Antibody replacements against an AraC-type sugar-binding domain

The surface this antibody covered was a patchwork of loops and strand segments, with exposed backbone, histidines, hydrophobic side chains and charged groups close together. It belonged to an AraC-type arabinose-binding/dimerisation domain-containing protein from an Alphaproteobacteria bacterium. All structures and outcomes here were computed, and no affinity was measured.

The target sequence: MERAAFEARVREQGFDEIVERAMPANEVNAMHAHDFDAQILIVAGQMTMRREFGEHVFHTGEICEITAGTLHEERAGPLGATYVAGRRRRIMAAQ

The starting antibody Fv: VH: EVKLLESGGGLVKPGGSLKLSCTASGISVSGVSMSWVRQIPEKRLEWVASISDDGDIDYPDSVAGRFTISRDNVRNILYLQMSSLRSEDTALYYCARGIHLLYWGQGTLVTVSS VL: DIVMTQAAFSNPVTLGTSASISCRSTKSVVDIDGTTHLYWYLQKPGQSPQLLIYQLSKLLSGVPNRFSSSGSGTDFTLRISRVEAEDVGVYYCAQLFEKPDTFGGGTKLEIK

Predicted complex (target, then binder):
């Protein structure tokens, strides 16, 4: 998916916060969880997402979805990973 | 290889101040929720501070106005500045990472005594 | 504040048998999206607390599947089938639903 189309789509779904991150080759973001939902477009390289039930490799142009509270670990591929994430904080929206 | 290490505890008189550090290795203190939790030995755990992924800070009434949580993302260190210390603040102080408190350090002991 | 209540001691158990640890909250810890923000931590002798179960019933990877947790919005049970010697320690329930986050007083699991 193209980056501009991705950003427009996730904003329409209430993912108001858009962030970009670049992970160096083989970098690991150790197991963690957020209090927001996220949709993540891989814009360069690849990223392995490990959850409690298994792992998946996401290549450039692919989208990963993480719900609030879900434990996950991200690992950048051998050439790194750059991604764009849309974030949505459900609890704050209800208040 | 993931490690949180607290330091800066010690003996301090009532009314005194102390600054705790939590040095992270193999894991980042930025972009996630970080917390301080204290424990009177062999007794109840008490949450005392948290800072969210985007910098929102919360304290319980028992320490509000006396404790300040902060973090240095470059050095990968979480801090707890404690002031106006009281005997009831005597505890082992842990740092913990994430909204589920998944990673814990080993704690640093703060003793407030005359 | 939400008060979490646990008995200080479990009944001593024989290795290989089942144990149950109860926890009660003074208020529901179920969020508007249906998530129950109840947590179980184990503190083994001389160690820091370690997470076992998050969001009521989700078992942390690496925790044996003989651990399980269930409950309502205010009454919760941690169950350990086939208790092993390594399970000795103090079990804390916690609610991470509304500030201040609060923990139960802990229940010490004892082996006969």
């Amino acid at each position: 998916m193209e980056r501009a189309a991705f950003e427009a789509r996730v904003r329409e779904q209430g993912f108001d916060e858009i962030v970009e991150r670049a992970m160096p080759a083989n970098e690991v973001n150790a197991m963690h969880a957020h209090d927001f939902d996220a949709q993540i477009l891989i814009v360069a390289g690849q990223m392995t997402m490990r959850r409690e039930f298994g792992e998946h490799v996401f290549h450039t142009g692919e989208i990963c979805e993480i719900t609030a509270g879900t434990l996950h670990e991200e690992r950048a591929g051998p050439l790194g990973a750059t991604y764009v994430a849309g974030r949505r904080r459900r609890i704050m929206a209800a208040q | 290889e993931v490690k949180l290490l607290e330091s800066g505890g010690g003996l301090v008189k009532p009314g005194g101040s102390l600054k705790l550090s939590c040095t992270a290795s193999g894991i980042s203190v930025s972009g996630v929720s970080m917390s301080w939790v204290r424990q009177i030995p062999e007794k109840r755990l008490e949450w005392v501070a948290s800072i969210s992924d985007d910098g929102d800070i919360d304290y319980p009434d028992s320490v509000a106005g006396r404790f300040t949580i902060s973090r240095d993302n470059v050095r990968n260190i979480l801090y707890l500045q404690m002031s106006s210390l009281r005997s009831e603040d005597t505890a082992l102080y842990y740092c913990a990472r994430g909204i589920h408190l998944l990673y814990w350090g080993q704690g640093t002991l703060v003793t407030v005594s005359s | 504040d939400i008060v979490m209540t646990q008995a200080a001691f479990s009944n001593p158990v024989t290795l290989g048998t089942s144990a149950s640890i109860s926890c009660r909250s003074t208020k529901s810890v179920v969020d508007i999206d249906g998530t129950t923000h109840l947590y179980w931590y184990l503190q083994k002798p001389g160690q820091s607390p370690q997470l076992l179960i998050y969001q009521l019933s989700k078992l942390l990877s690496g925790v044996p599947n003989r651990f399980s947790s269930s409950g309502s919005g205010t009454d919760f049970t941690l169950r350990i089938s086939r208790v092993e010697a390594e399970d000795v320690g103090v079990y804390y329930c916690a609610q991470l639903f509304e500030k201040p986050d609060t923990f139960g007083g802990g229940t010490k699991l004892e082996i006969k």

Numbering runs sequentially along each chain, and residues without a heavy-chain or light-chain label belong to the target. Each design was built on the best one so far, called the reference, and compared with it.

The first design combined heavy-chain Y103→H and light-chain Y54→T, whose tyrosines had rested against M31 and L71 respectively. On a quick pass, the pair seemed to hurt predicted binding. No reliable pose emerged. Smaller, more polar side chains may have covered those hydrophobic residues less well, though neither replacement was tested alone.

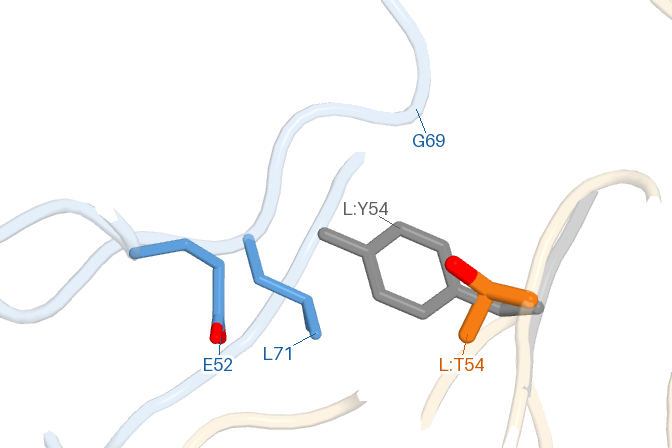
Light-chain Y54→T overlaid on the reference pose near E52, G69 and L71, with the old side chain gray, the new one orange and target residues blue. Dashes in these pictures mark polar contacts in a single prediction; some don't hold up in repeat predictions, and the text doesn't count them.

Next came heavy-chain R97→K, at an arginine that only grazed A30, M31 and H32. Predicted binding improved, and this became the reference. The lysine made no steady contact, but heavy-chain Y103 gained a hydrogen bond to the M31 backbone, while heavy-chain I27 lost A30 and heavy-chain D54 lost its salt bridge to R89. The slimmer side chain may have let its neighbors settle differently.

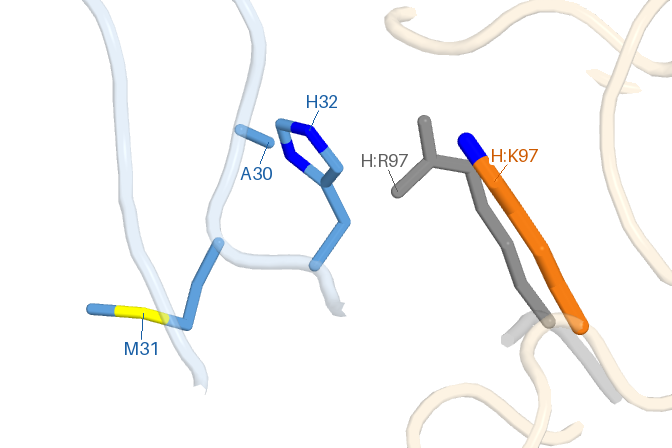
Heavy-chain R97→K beside A30, M31 and H32.

Light-chain H37→F and E98→D changed two residues with no lasting hold on the target. The computed verdict was neutral. The new side chains also stayed clear, which probably explained the tolerance.

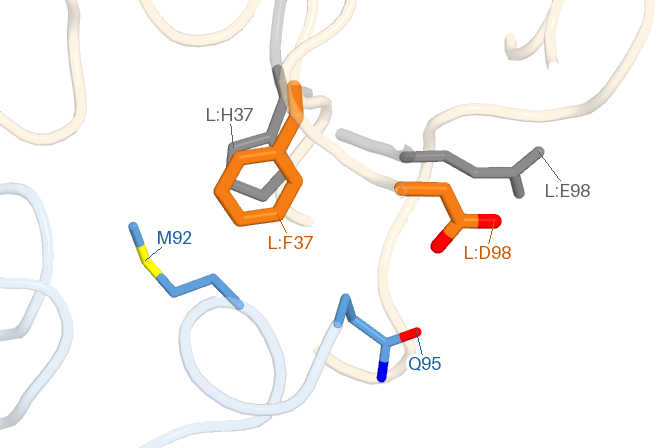
Light-chain H37→F and E98→D, with M92 and Q95.

With light-chain I32→L, at a residue that brushed I91, the design was predicted to rank alongside the reference. Leucine brushed I91 and M92, and heavy-chain D54 recovered its salt bridge to R89. Exchanging similar side chains at the rim seemed to matter little, and the replacement was not kept.

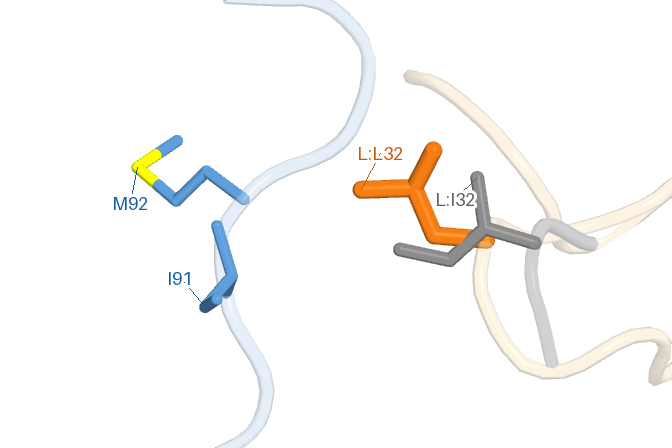
Light-chain I32→L near I91 and M92.

Heavy-chain L102→E was paired with light-chain S61→T. The leucine had lain against M31, and the serine had just reached R50. Predicted binding suffered badly, and the antibody could not be placed with confidence. A charge against methionine was a plausible cause, although the threonine may have contributed.

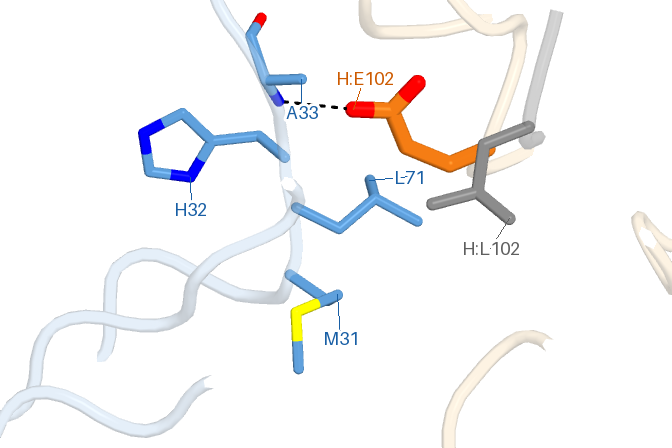
Heavy-chain L102→E with M31, H32, A33 and L71.

Another design made heavy-chain Y103→G and light-chain T35→V. The tyrosine had covered M31 and hydrogen-bonded to its backbone, while the threonine skimmed R90. The modelled result was a decline, with no dependable pose. Glycine may have cost both that contact and some loop stiffness, but its effect could not be separated from the valine's.

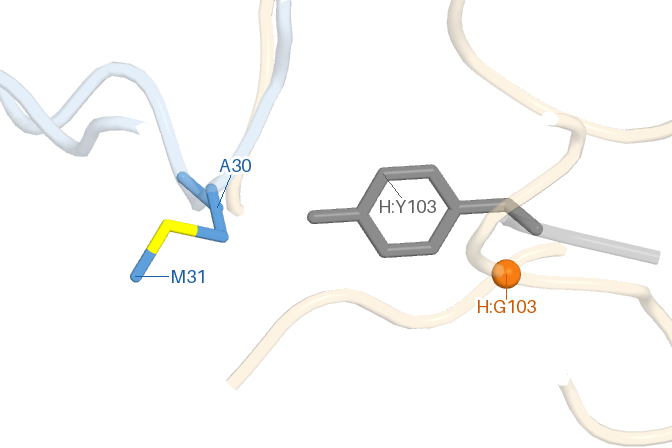
Heavy-chain Y103→G next to A30 and M31.

Heavy-chain K97→R restored arginine at a position without steady contact, while heavy-chain H100→Y replaced a histidine that lay against G69 and L71 and hydrogen-bonded to the G69 backbone. The predicted verdict was unfavorable, and the pose was uncertain. Undoing the earlier gain could have been enough, though tyrosine may also have been too long for that bond.

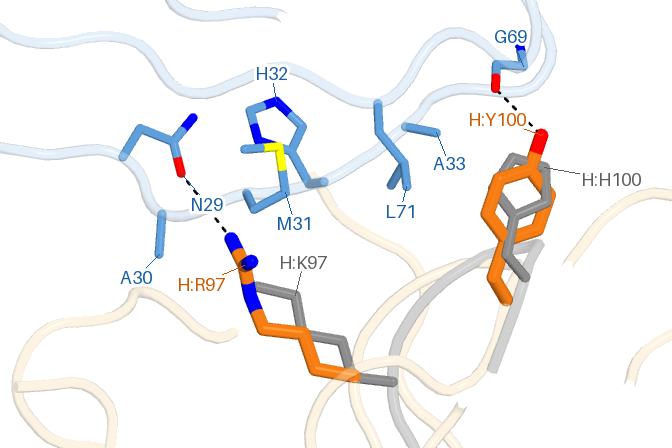
Heavy-chain H100→Y and K97→R, with N29 through A33, G69 and L71.

Heavy-chain I99 nestled against A33, H34 and D35, and heavy-chain L102 against M31. With I99→A and L102→Y in that chain, the design was predicted to fall far below the reference. It had no convincing pose. Shrinking one hydrophobic contact while enlarging another probably spoiled the loop's fit.

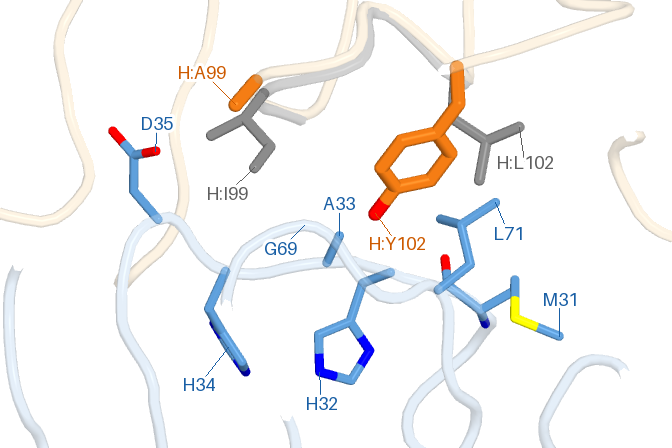
Heavy-chain L102→Y and I99→A overlaid on the reference pose, with M31 through D35, G69 and L71.

Heavy-chain I99→V then changed only the isoleucine facing A33, H34 and D35. This seemed to hurt computed binding, and again no pose was trustworthy. Valine is just one carbon smaller, which suggested that the site needed isoleucine's full reach.

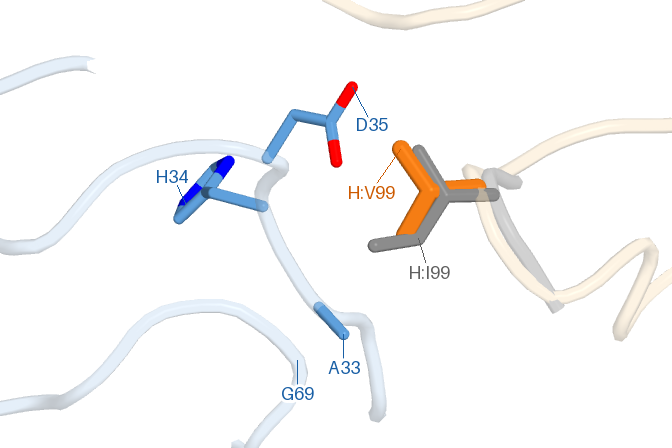
Heavy-chain I99→V with A33, H34, D35 and G69.

Heavy-chain G98→D and light-chain F97→L altered two residues that made no steady target contact. The predicted outcome was an improvement, and both entered the reference. The aspartate hydrogen-bonded to the A33 backbone, while the leucine stayed off the target. Heavy-chain D54 regained its salt bridge to R89, and heavy-chain Y103 loosened from M31. The new backbone bond was an appealing explanation, but this pair alone could not establish it.

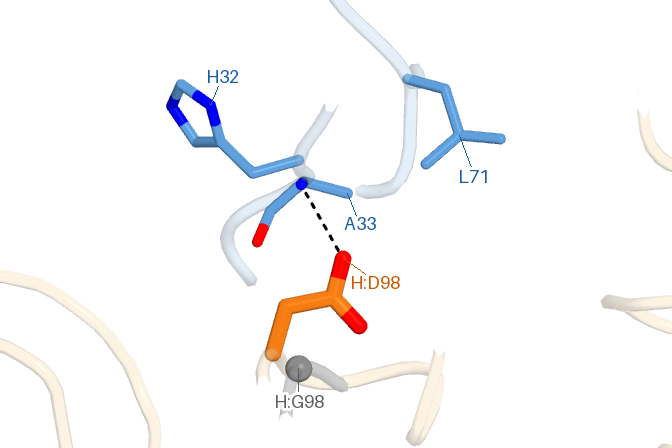
Heavy-chain G98→D near H32, A33 and L71.

Heavy-chain D54→L replaced the aspartate that now lay along R89 and paired with its charge. The computed verdict was strongly unfavorable. Leucine still touched R89 but could not form the salt bridge, and another bridge, from light-chain D31 to R90, also disappeared. Hydrophobic contact was apparently a poor substitute for charge here.

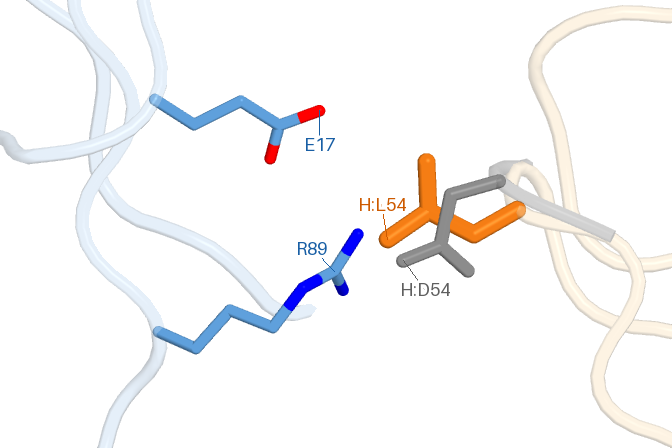
Heavy-chain D54→L with E17 and R89.

Heavy-chain D54→L, at the same R89 partner, was also combined with light-chain H37→F, whose histidine now grazed R90. The design was predicted to rank far below the reference, and its placement was unresolved. The leucine probably accounted for much of this, given its result alone.

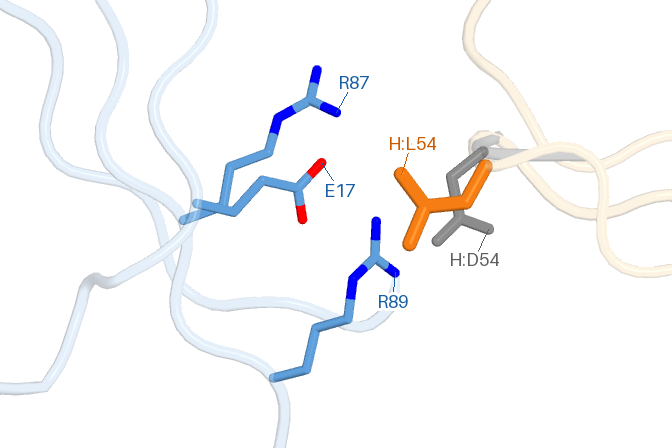
Heavy-chain D54→L overlaid on the reference pose near E17, R87 and R89.

Heavy-chain D54→G removed the side chain paired with R89, while heavy-chain K97→R replaced a lysine without steady contact. Together they appeared to weaken predicted binding. Glycine hardly reached R89, arginine skimmed N29 through H32, and heavy-chain D98 came against H32. Both replacements ran against earlier results, so either could have been responsible.

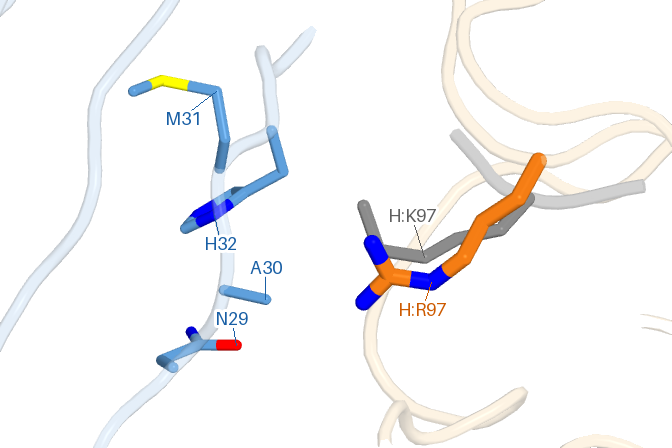
Heavy-chain K97→R with N29, A30, M31 and H32.

The next design made heavy-chain G31→Y and Y103→A. The glycine had no steady contact, and the tyrosine by now only brushed M31. Predicted binding improved greatly, and both were carried forward. The new tyrosine settled among R21, N29, H32, H34 and E74, hydrogen-bonding to E74, while the alanine stayed clear. Heavy-chain G26 gained a backbone-to-backbone hydrogen bond with A30, and heavy-chain I27 and V32 closed onto H32. A ring with a polar tip suited this histidine-lined site and likely drove the gain, although it was never tested without the alanine.

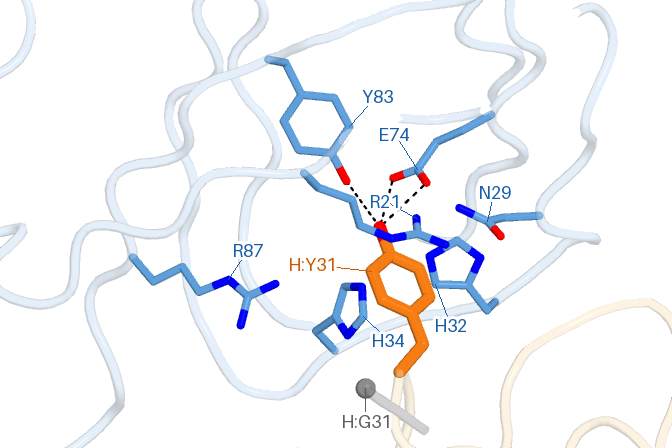
Heavy-chain G31→Y among R21, N29, H32, H34, E74, Y83 and R87.

Heavy-chain D98→G took away the aspartate bonded to the A33 backbone. The modelled verdict was unfavorable. Glycine made no lasting contact, and this isolated reversal supported a real contribution from the aspartate.

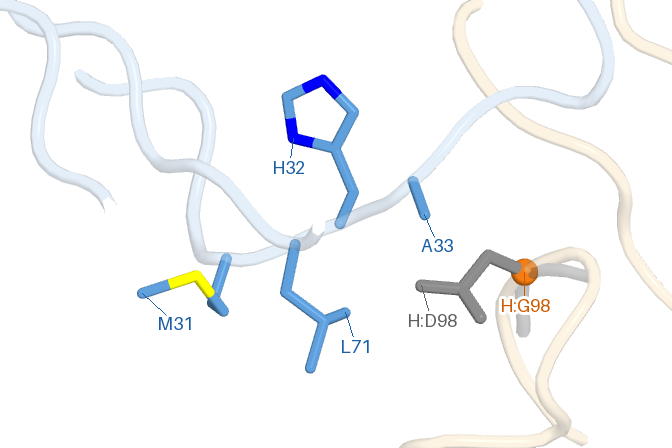
Heavy-chain D98→G with M31, H32, A33 and L71.

With heavy-chain D98→N, at that same A33 contact, the design was predicted to rank far below the reference. Yet asparagine kept the hydrogen bond and pressed against H32 and A33, and heavy-chain L102 reached L71. The contacts did not explain the drop. The negative charge itself may have mattered, beyond the hydrogen bond.

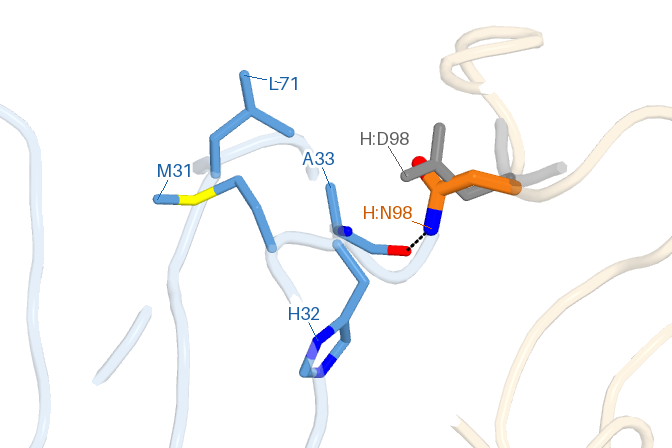
Heavy-chain D98→N with M31, H32, A33 and L71.

Heavy-chain I27→M and D54→E changed the isoleucine against N29 and H32 and the aspartate paired with R89. The pair seemed to hurt predicted binding severely. Methionine lost its footing, and the bond from heavy-chain G26 to A30 vanished, though heavy-chain K97 and D98 moved against H32. Glutamate kept the salt bridge but came close to the like-charged E17. Lost packing, repulsion or both could have been the cause.

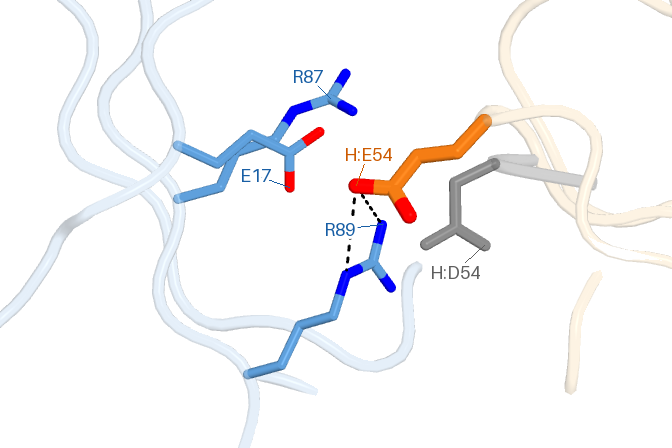
Heavy-chain D54→E with E17, R87 and R89.

Heavy-chain D98→V was combined with light-chain Y54→L. The aspartate had bonded to A33, while the tyrosine lay against L71 and hydrogen-bonded to E52. The computed outcome was a steep decline, with no credible pose. Neither new side chain could supply those hydrogen bonds, and valine also lacked the charge, so both may have contributed.

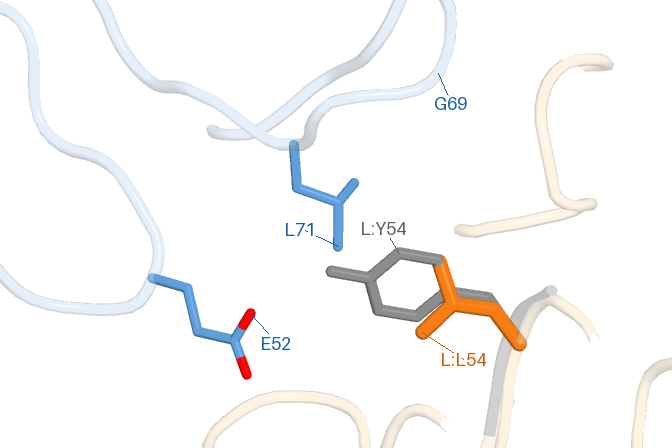
Light-chain Y54→L with E52, G69 and L71.

The best design overall carried heavy-chain G31→Y, R97→K, G98→D and Y103→A with light-chain F97→L. It had a confidently modelled interface and was predicted to bind far better than the start.

Its sequence: VH: EVKLLESGGGLVKPGGSLKLSCTASGISVSYVSMSWVRQIPEKRLEWVASISDDGDIDYPDSVAGRFTISRDNVRNILYLQMSSLRSEDTALYYCAKDIHLLAWGQGTLVTVSS VL: DIVMTQAAFSNPVTLGTSASISCRSTKSVVDIDGTTHLYWYLQKPGQSPQLLIYQLSKLLSGVPNRFSSSGSGTDFTLRISRVEAEDVGVYYCAQLLEKPDTFGGGTKLEIK

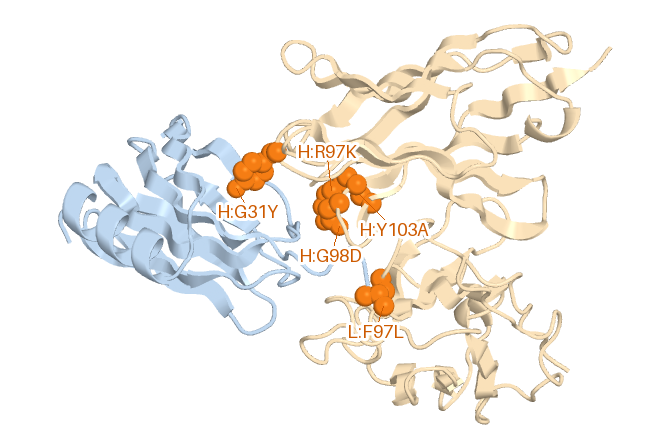
The final complex, with the target pale blue, the binder pale orange and side chains that differ from the start as orange spheres.

The predictions favored a binder that gripped the target from N29 to D35. That meant a tyrosine at heavy-chain 31 reaching E74, hydrophobic heavy-chain I27 and V32 against H32, a full isoleucine at heavy-chain 99, and leucine at heavy-chain 102 against M31. Exposed target backbone was met by heavy-chain G26 at A30, K97 (in the final model) at M31, D98 at A33 and H100 at G69. Around this core, aspartates suited the arginines: heavy-chain D54 at R89, heavy-chain D53 at R87 and R89, and light-chain D31 at R90, though the latter two positions were never varied. Light-chain Y54 served both L71 and E52.

The predictions argued most directly against removing the charge at heavy-chain 54 or 98, shortening heavy-chain I99, or using arginine at heavy-chain 97. Evidence against a longer acid near E17, a charge or larger ring against M31, and losing light-chain Y54 came only from paired replacements. Light-chain positions 32, 37 and 98 offered some freedom but no predicted gain.